# Substitutions in a nanobody against a Bacteroidota outer membrane efflux protein

A tyrosine sits amid a helical site on this outer membrane efflux protein from Bacteroidota, offering both an aromatic ring and a hydroxyl group to a binder, here a nanobody. Every structure and binding outcome below is a computer prediction, not a measurement.

Target sequence: MGYCQKQSNNKKNELELEYRNVKNEYNLAIETYANKQKNLTLAEKIERKNTIKFKEGISSSFELRQAQTQLYSSQQEYLQAIIDVINKKAELKNLLNIQK

Starting nanobody: QVQLVESGGGPVEAGGSLRLSCAASGRISDNLAMAWFRQAPGKEREFLSVLRWRSGSTSIADSVKGRFTMSRDPAKITVYLQMNGLKPEDTAVYYCAAGEHSLLLFPEEEGLYDDWGQGTQVTVSS

Backbone model:
């Protein structure tokens, strides 16, 4: 059990800590994805409502442009959140292969 | 918050069939998704299938594709898991879960589901 076994156990502990850290980051990426999807859905509803109001003459083109800008921002954030999940999932797979 | 009650579990012989039910009540949104998971003793919870309520569309895990089918009763807020060709390794507690839109791309992630049932035991004897 001497020095060689202690070095092997330290390497296993370091890999398990790294896996747990990336797993936590993955779980956060999943939660962020869920939140950005909810935000996108809300922004879509607001844009639709403002489009109808503008066509009916009840609201200004400025209000419609504000809603459309927010929709675009929400779409970009949603797409980025998807990318982040995919990247973290790939990172977890790499760590699992090393651990084998 | 959605309340979920599973039923239909029990003992069954290998090769047999069971149909599980999950009734949902409480605050039901247009964006409801309902899923089945299972947990065998000493193992992590495993995704089986998801149904998106508005469309009725389903996805099923590769591990049970061809044997398990998910469906709904459109007149109730109830989903079913039809399990055919059951094997001893299908022995587990089966859970119903509910969530929303966030399930589109990563339905296997249990953290995306807001509400869970208490589970129903399925025991497959050889």
């Amino acid at each position: 059990m001497g020095y060689c076994q202690k070095q092997s156990n330290n390497k296993k502990n370091e890999l398990e800590l790294e896996y747990r850290n990336v797993k936590n980051e993955y779980n956060l990426a999943i939660e962020t994805y869920a939140n950005k999807q909810k935000n996108l859905t809300l922004a879509e509803k607001i844009e639709r409502k403002n489009t109808i109001k503008f066509k009916e003459g009840i609201s200004s083109s400025f209000e419609l442009r504000q809603a459309q800008t927010q929709l675009y921002s929400s779409q970009q954030e949603y797409l980025q959140a998807i990318i982040d999940v995919i990247n973290k999932k790939a990172e977890l797979k790499n760590l699992l292969n090393i651990q084998k | 918050q959605v309340q979920l009650v599973e039923s239909g579990g029990g003992p069954v012989e290998a090769g047999g069939s069971l149909r599980l039910s999950c009734a949902a009540s409480g605050r039901i949104s247009d964006n409801l998704a309902m899923a089945w998971f299972r947990q065998a003793p000493g193992k992590e919870r495993e995704f089986l299938s998801v149904l998106r309520w508005r469309s009725g569309s389903t996805s099923i895990a590769d591990s049970v594709k061809g044997r398990f089918t998910m469906s709904r009763d459109p007149a109730k807020i109830t989903v079913y898991l039809q399990m055919n060709g059951l094997k001893p390794e299908d022995t587990a507690v089966y859970y119903c879960a509910a969530g929303e839109h966030s399930l589109l791309l990563f339905p296997e992630e249990e953290g995306l589901y807001d509400d869970w049932g208490q589970g129903t035991q399925v025991t497959v004897s050889s």

Numbering runs sequentially along each chain and follows no antibody scheme. The tyrosine is target Y33, and the nanobody meets it through its CDR3 loop. Binder L105, F106 and L112 surround it, while binder H101, E108 and E109 reach target Q37, K89 and Y26, respectively. Each candidate is built on and compared with the current lead, initially this starting design.

## F106D

Binder F106 rests against target I30, Y33, V85 and I86. What is the call on aspartate here: keep, cut or indifferent?

Cut, since predicted binding worsens. No reliable pose emerges, but a small charged group is probably a poor replacement for a ring on this hydrophobic patch.

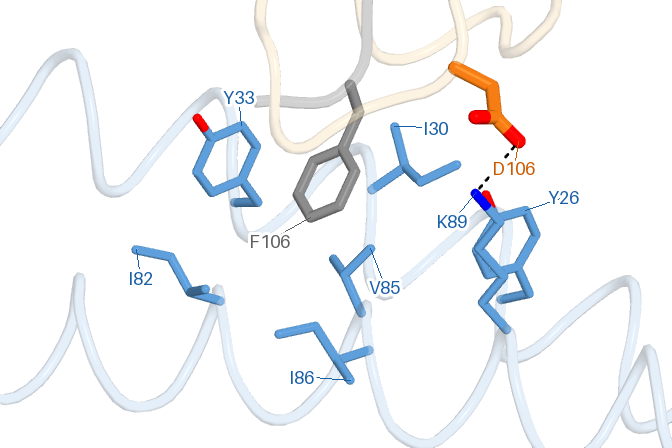
F106D near target I30, Y33, V85 and I86, with the old side chain gray, the new one orange and target residues blue. Throughout, dashed lines are the polar contacts of just the one model drawn; only those that persist from model to model count as bonds in the text.

## S102Q

Binder S102, in CDR3, only grazes target Q37. Would trading the current lead for the glutamine variant be an improvement?

No, the predicted change is lateral. Q102 makes a backbone hydrogen bond to target Y33 and packs against Q37, and binder L103 settles against target Y33, A34 and Q37. Binder H101 loses its Q37 contact, perhaps offsetting those gains.

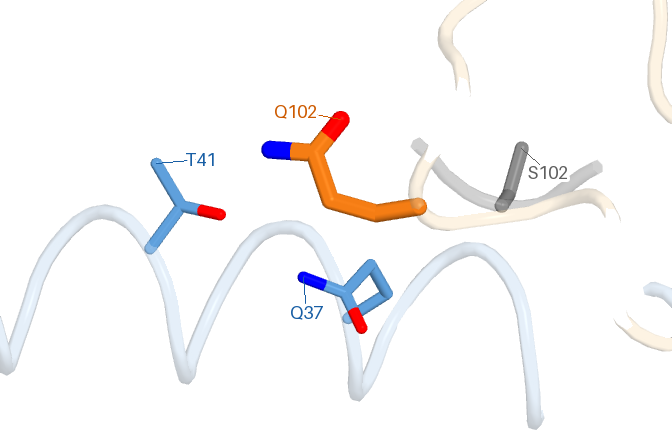
S102Q beside target Q37 and T41, with the old binder overlaid on the new pose.

## S102H

Histidine now replaces the same serine at the edge of target Q37. What outcome is expected relative to the current lead?

Binding is predicted to be comparable. The pose shifts, H102 finds no steady partner, and binder H101 leaves target Q37. The starting design stays.

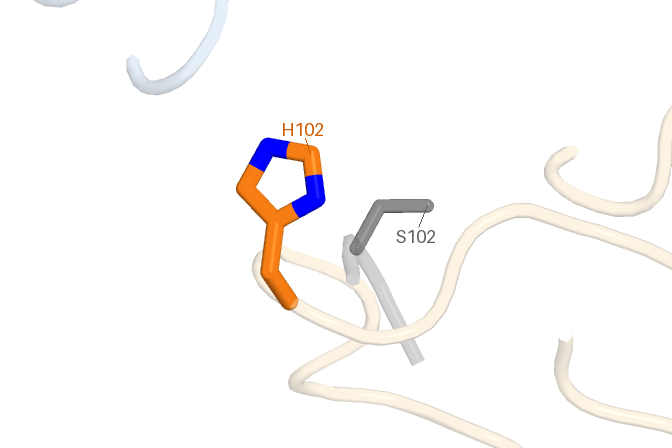
S102H, with the old binder overlaid on the new pose and no target residue near enough to draw.

## L105R

Binder L105 lies against target I82 and makes a backbone hydrogen bond to Y33. Would arginine make the nanobody bind any differently?

Yes, it is expected to bind more weakly. The candidate cannot be placed with confidence. A likely cause is the cost of putting a charge against nonpolar target I82.

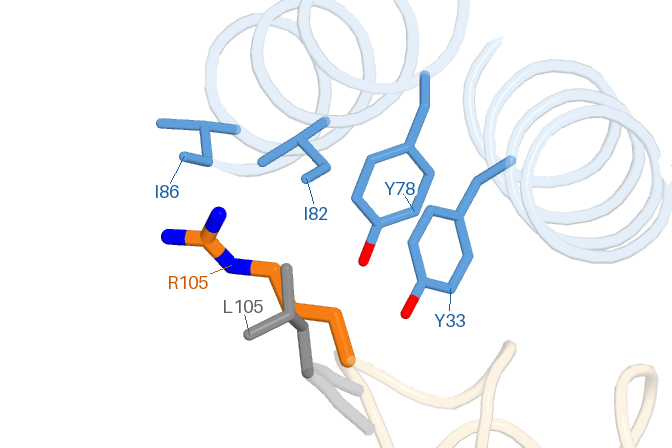
L105R overlaid on the earlier pose, near target Y33, Y78, I82 and I86.

## S102R

Binder S102, still just brushing target Q37, becomes arginine. Is this candidate a weaker or stronger partner?

Stronger, the prediction suggests, and it becomes the current lead. R102 forms a salt bridge with target E44, a hydrogen bond to T41 and a backbone hydrogen bond to Y33, and lies along Q37, L40 and Y78. Binder H101 again loses target Q37. Length and positive charge probably explain the gain, since neither glutamine nor histidine engages E44.

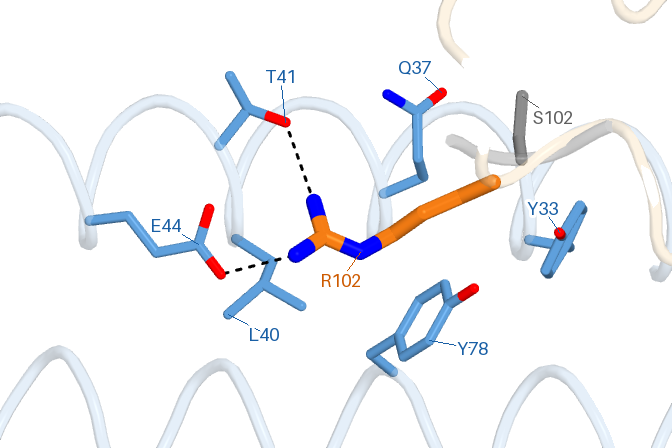
S102R among target Q37, L40, T41, E44 and Y78, with the old binder overlaid on the new pose.

## L105E

In the current lead, binder L105 contacts target Y33 and I82. Does glutamate there leave the target bound more firmly?

No, far less firmly in the prediction, and without a dependable pose. With both signs of charge now disfavored, this spot seems to want a nonpolar surface.

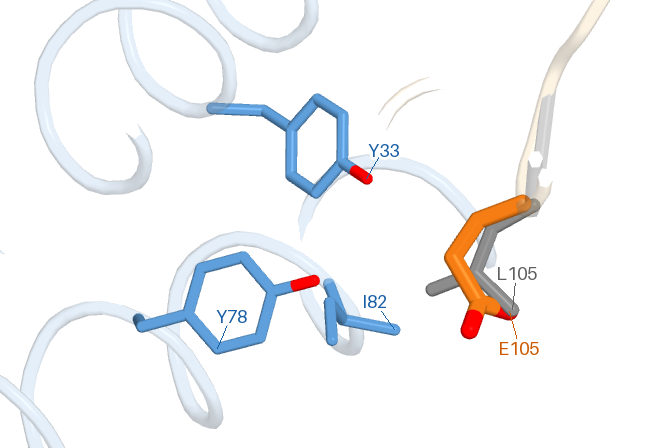
L105E overlaid on the earlier pose, beside target Y33, Y78 and I82.

## R54S/L105F/G111K/L112V

Binder R54 in CDR2 and G111 in CDR3 have no steady target contact. Binder L105 touches target Y33 and I82, and binder L112 covers target I30, Y33 and A34. Are these four substitutions a set to keep, to cut or to shrug at?

Keep them, as predicted binding improves, and all four enter the current lead. F105 packs against target Y33, Y78 and I82, with a backbone hydrogen bond to Y33. K111 touches target I30 and forms a salt bridge with E31, V112 retains only target Y33, and S54 has no steady partner. Binder F106 gains target I82, while binder R102 gives up its Y33 bond and Q37 packing. The new ring and salt bridge are plausible contributors, but no substitution can be credited alone.

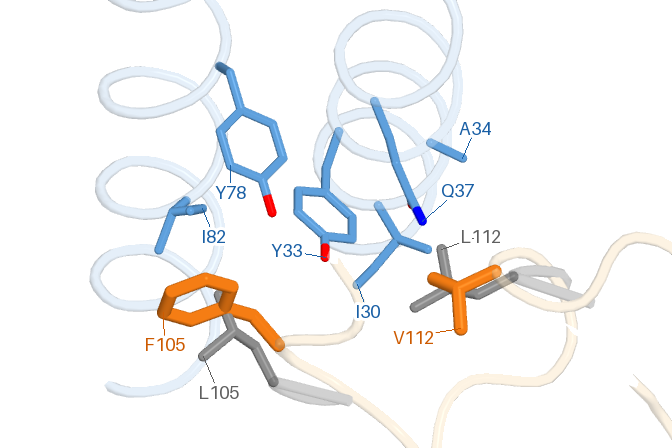
L105F and L112V among target I30, Y33, A34, Q37, Y78 and I82.

## F105L/F106Y/V112T/D114Y

Binder F105 and F106 together cover target I30, Y33, Y78, I82, V85 and I86. Further along CDR3, V112 touches target Y33 and D114 skims target K38. Would switching to this candidate improve on the current lead?

No, it is a large predicted setback, with no trustworthy pose. Losing a ring and adding hydroxyls near hydrophobic surface may both hurt, though the four effects cannot be separated.

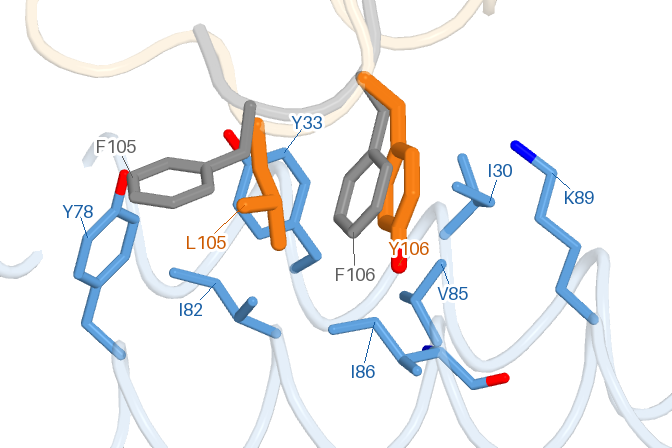
F106Y and F105L overlaid on the earlier pose, near target I30, Y33, Y78, I82, V85 and I86.

## F105N

Asparagine replaces binder F105, the ring against target Y33, Y78 and I82. How should binding compare with the current lead?

It is expected to be greatly impaired. The pose is uncertain, but a short polar amide presumably cannot replace the ring's broad packing.

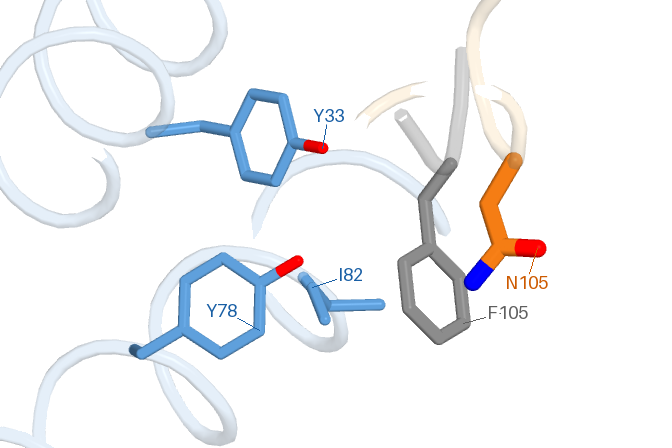
F105N overlaid on the earlier pose, beside target Y33, Y78 and I82.

## G99T

Binder G99, near the start of CDR3, makes no steady target contact. Would threonine there change how the nanobody binds?

Yes, it is predicted to bind far more strongly, and T99 joins the current lead. The threonine only brushes target Q37, but binder H101 now packs against target Q37 and K38 and hydrogen-bonds to T41. The benefit seems indirect: replacing flexible glycine with a branched residue may hold the loop in a shape that presents H101.

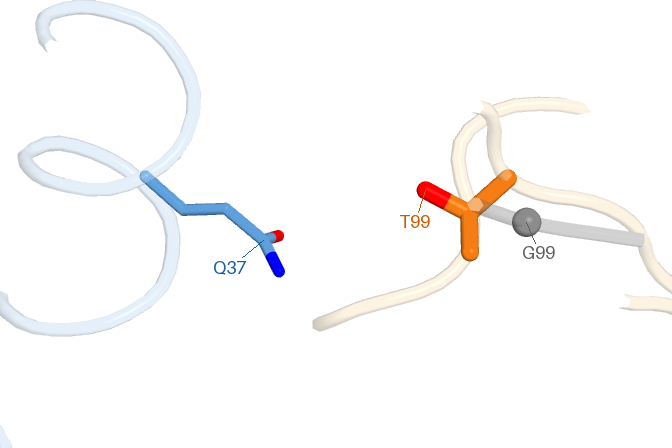
G99T beside target Q37.

## L104F

Binder L104, in CDR3, lightly touches target Y33, Q37 and Y78. Does phenylalanine make a weaker or stronger partner?

Weaker, by prediction. F104 makes the same glancing contacts, so these do not explain the loss.

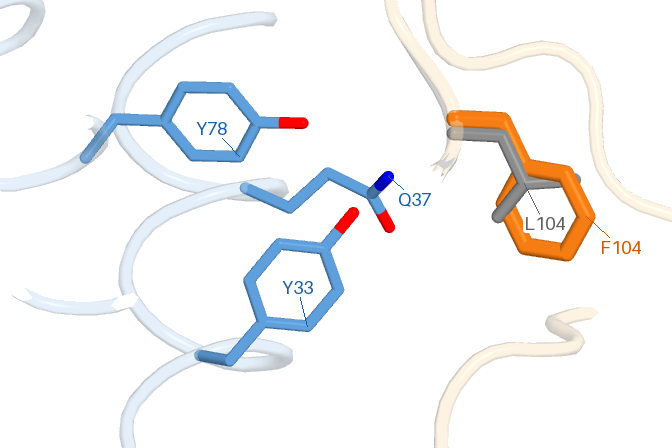
L104F near target Y33, Q37 and Y78.

## F105Y

Tyrosine adds a hydroxyl to binder F105, which sits against target Y33, Y78 and I82. Is the target now held more firmly?

No, just about as firmly in the prediction, so F105 stays. Y105 keeps the same packing and the backbone hydrogen bond to target Y33, suggesting that the ring matters and the hydroxyl is tolerated.

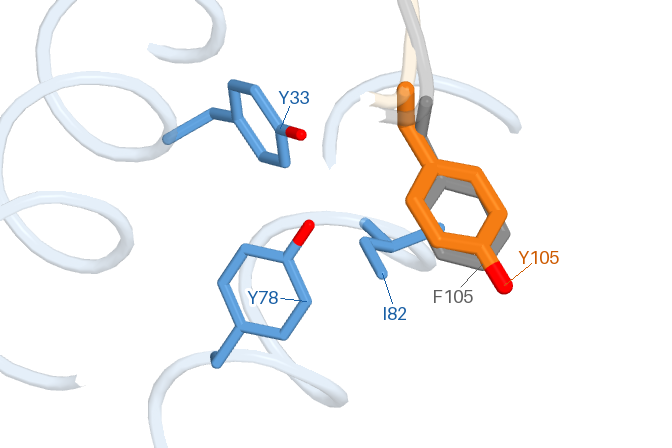
F105Y beside target Y33, Y78 and I82.

## E109F

Binder E109 hydrogen-bonds to target Y26 and lies against Y26 and I30. Is phenylalanine here a keep, a cut or a matter of indifference?

Indifference: predicted binding is flat, and E109 stays. F109 leaves target Y26 and packs against I30 and V85. Binder F105 trades packing against target Y78 for a backbone hydrogen bond to it. Binder F106 gains a backbone bond to target Y33 but loses I30 and I86. These changes may roughly cancel.

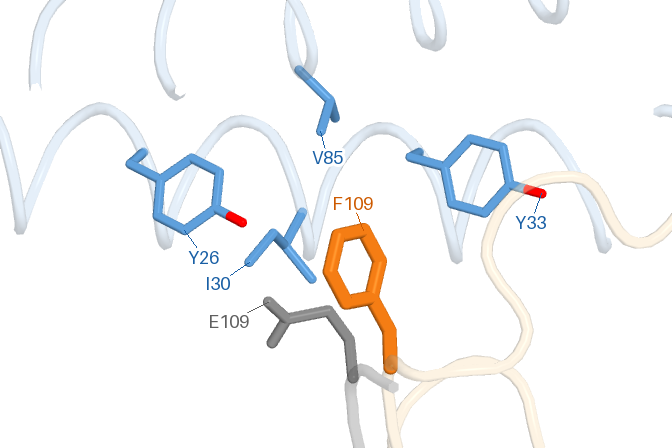
E109F near target Y26, I30, Y33 and V85.

## F106I

Binder F106 spans target I30, Y33, I82, V85 and I86. Would the isoleucine variant be an improvement on the current lead?

No, the prediction is a major setback. I106 holds target I30, Y33 and V85 but misses I82 and I86. Hydrophobicity alone seems insufficient without the reach of the ring.

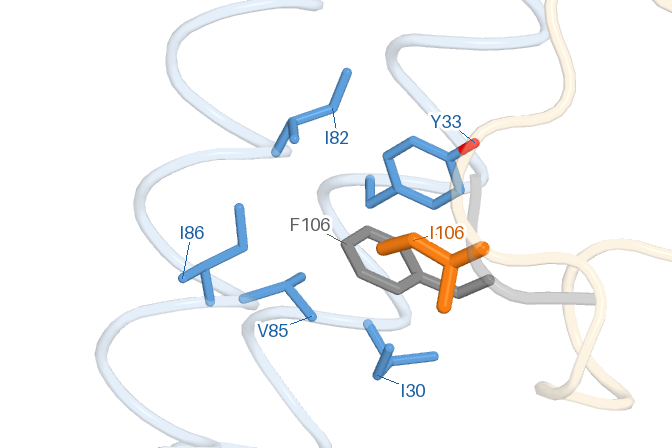
F106I among target I30, Y33, I82, V85 and I86.

## E109Y

Tyrosine replaces binder E109, the partner of target Y26 and I30. What is the expected outcome against the current lead?

Predicted binding is severely impaired. Y109 still hydrogen-bonds to target Y26 and packs against I30 and V85, but binder F105 loses target Y78, and binder F106 loses target I30 and I86. E109F loses the same packing yet gains backbone bonds, whose absence here may explain the difference.

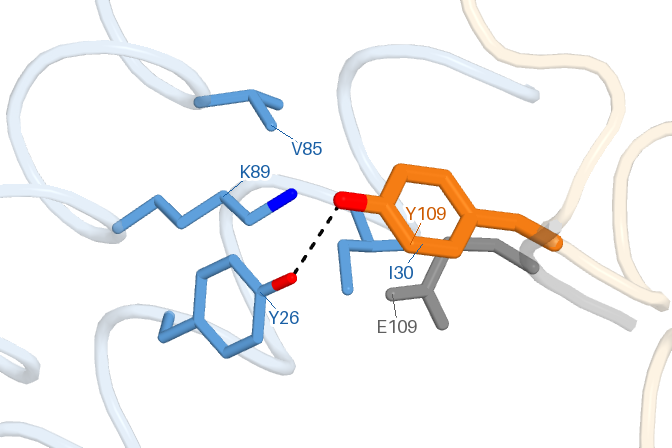
E109Y near target Y26, I30, V85 and K89.

## F105T

Threonine takes the place of binder F105 against target Y33, Y78 and I82. Does the candidate bind any differently?

Yes, more weakly, as modelled. T105 keeps the contacts with target Y33 and I82 but replaces packing against Y78 with a hydrogen bond. That bond apparently does not repay the lost aromatic surface.

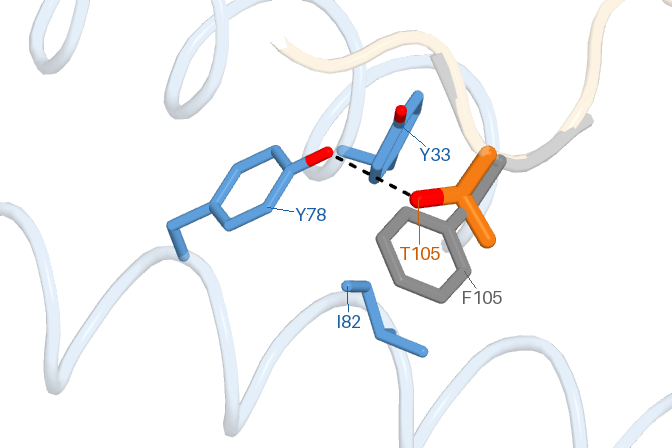
F105T beside target Y33, Y78 and I82.

## L104I

Binder L104, at the fringe of target Y33, Q37 and Y78, becomes its isomer isoleucine. Is the result a weaker or stronger partner?

Apparently neither, since predicted binding is about the same, and L104 stays. I104 keeps the same light contacts, plausibly because size and hydrophobicity are preserved.

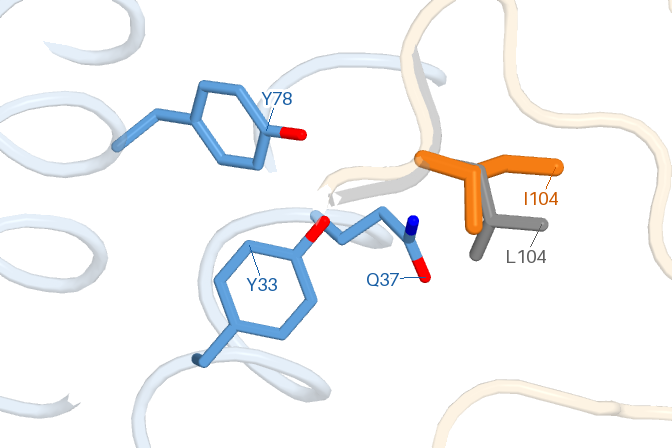
L104I near target Y33, Q37 and Y78.

## H101Y

Binder H101 nestles against target Q37, K38 and T41, hydrogen-bonding to T41. Might tyrosine hold the target more firmly?

No, the predicted hold is far less firm. Y101 retains only target Q37, and binder L103 loses its packing against target Y78. The larger ring probably cannot place its polar group where histidine does.

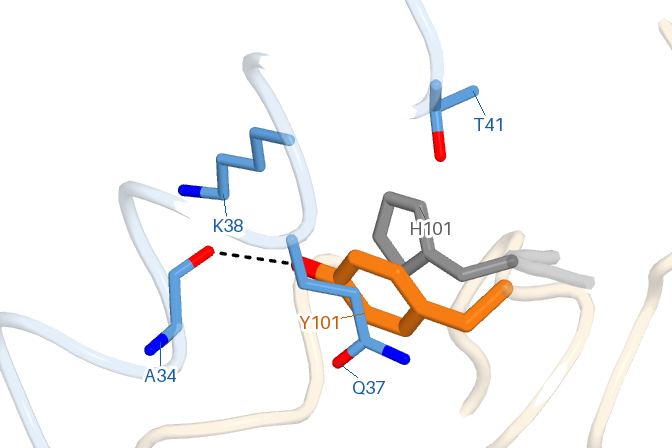
H101Y beside target A34, Q37, K38 and T41.

## L104A

Alanine shortens binder L104, which only skims target Y33, Q37 and Y78. What is the verdict: keep, cut or indifferent?

Cut, because predicted binding worsens sharply. A104 still grazes target Y33 and Y78. Binder R102 gains a backbone hydrogen bond to target Q37 as binder L103 loses its own, and both L103 and F105 stop packing against target Y78. Since isoleucine is tolerated and phenylalanine is not, a medium aliphatic side chain may be needed to brace the loop.

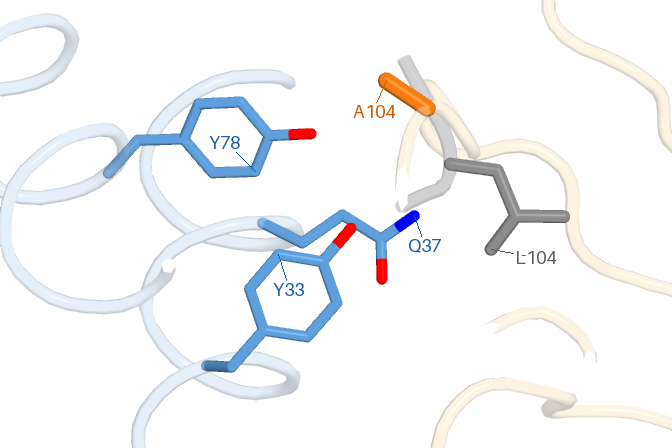
L104A near target Y33, Q37 and Y78.

## S102R/R54S/L105F/G111K/L112V/G99T

The best design overall carries these six substitutions and is predicted to bind far better than the start.

Final sequence: QVQLVESGGGPVEAGGSLRLSCAASGRISDNLAMAWFRQAPGKEREFLSVLRWSSGSTSIADSVKGRFTMSRDPAKITVYLQMNGLKPEDTAVYYCAATEHRLLFFPEEEKVYDDWGQGTQVTVSS

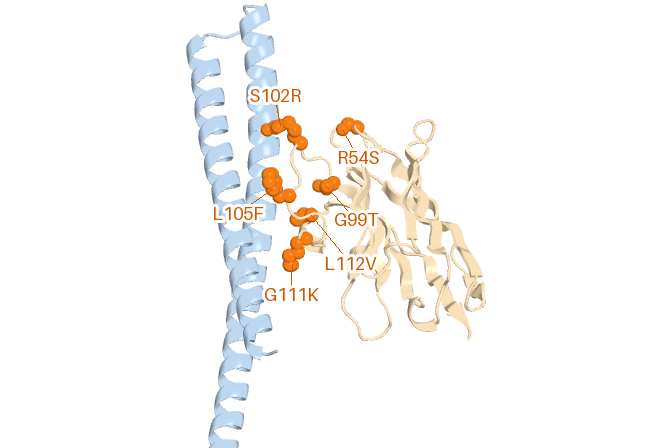
The whole final complex, with the target pale blue, the binder pale orange and side chains that differ from the start as orange spheres.

## What this target wants from a binder

The predictions favor two adjacent CDR3 rings on the hydrophobic surface around target Y33: phenylalanine or tyrosine at binder 105, facing target Y78 and I82, and phenylalanine at binder 106, reaching from target I30 to I86.

Around that core they favor complementary polar groups. Binder R102 pairs with target E44, and binder H101 hydrogen-bonds to target T41. Binder K111 and E108 form salt bridges with target E31 and K89, though neither is tested alone. Loop support also appears to count, with threonine at binder 99 and leucine or isoleucine at 104 favored despite little direct contact.

In the binder, the predictions argue against charged or small polar residues at 105, aspartate or isoleucine at 106, alanine or phenylalanine at 104, and tyrosine at 101 or 109, although 109 accepts either glutamate or phenylalanine.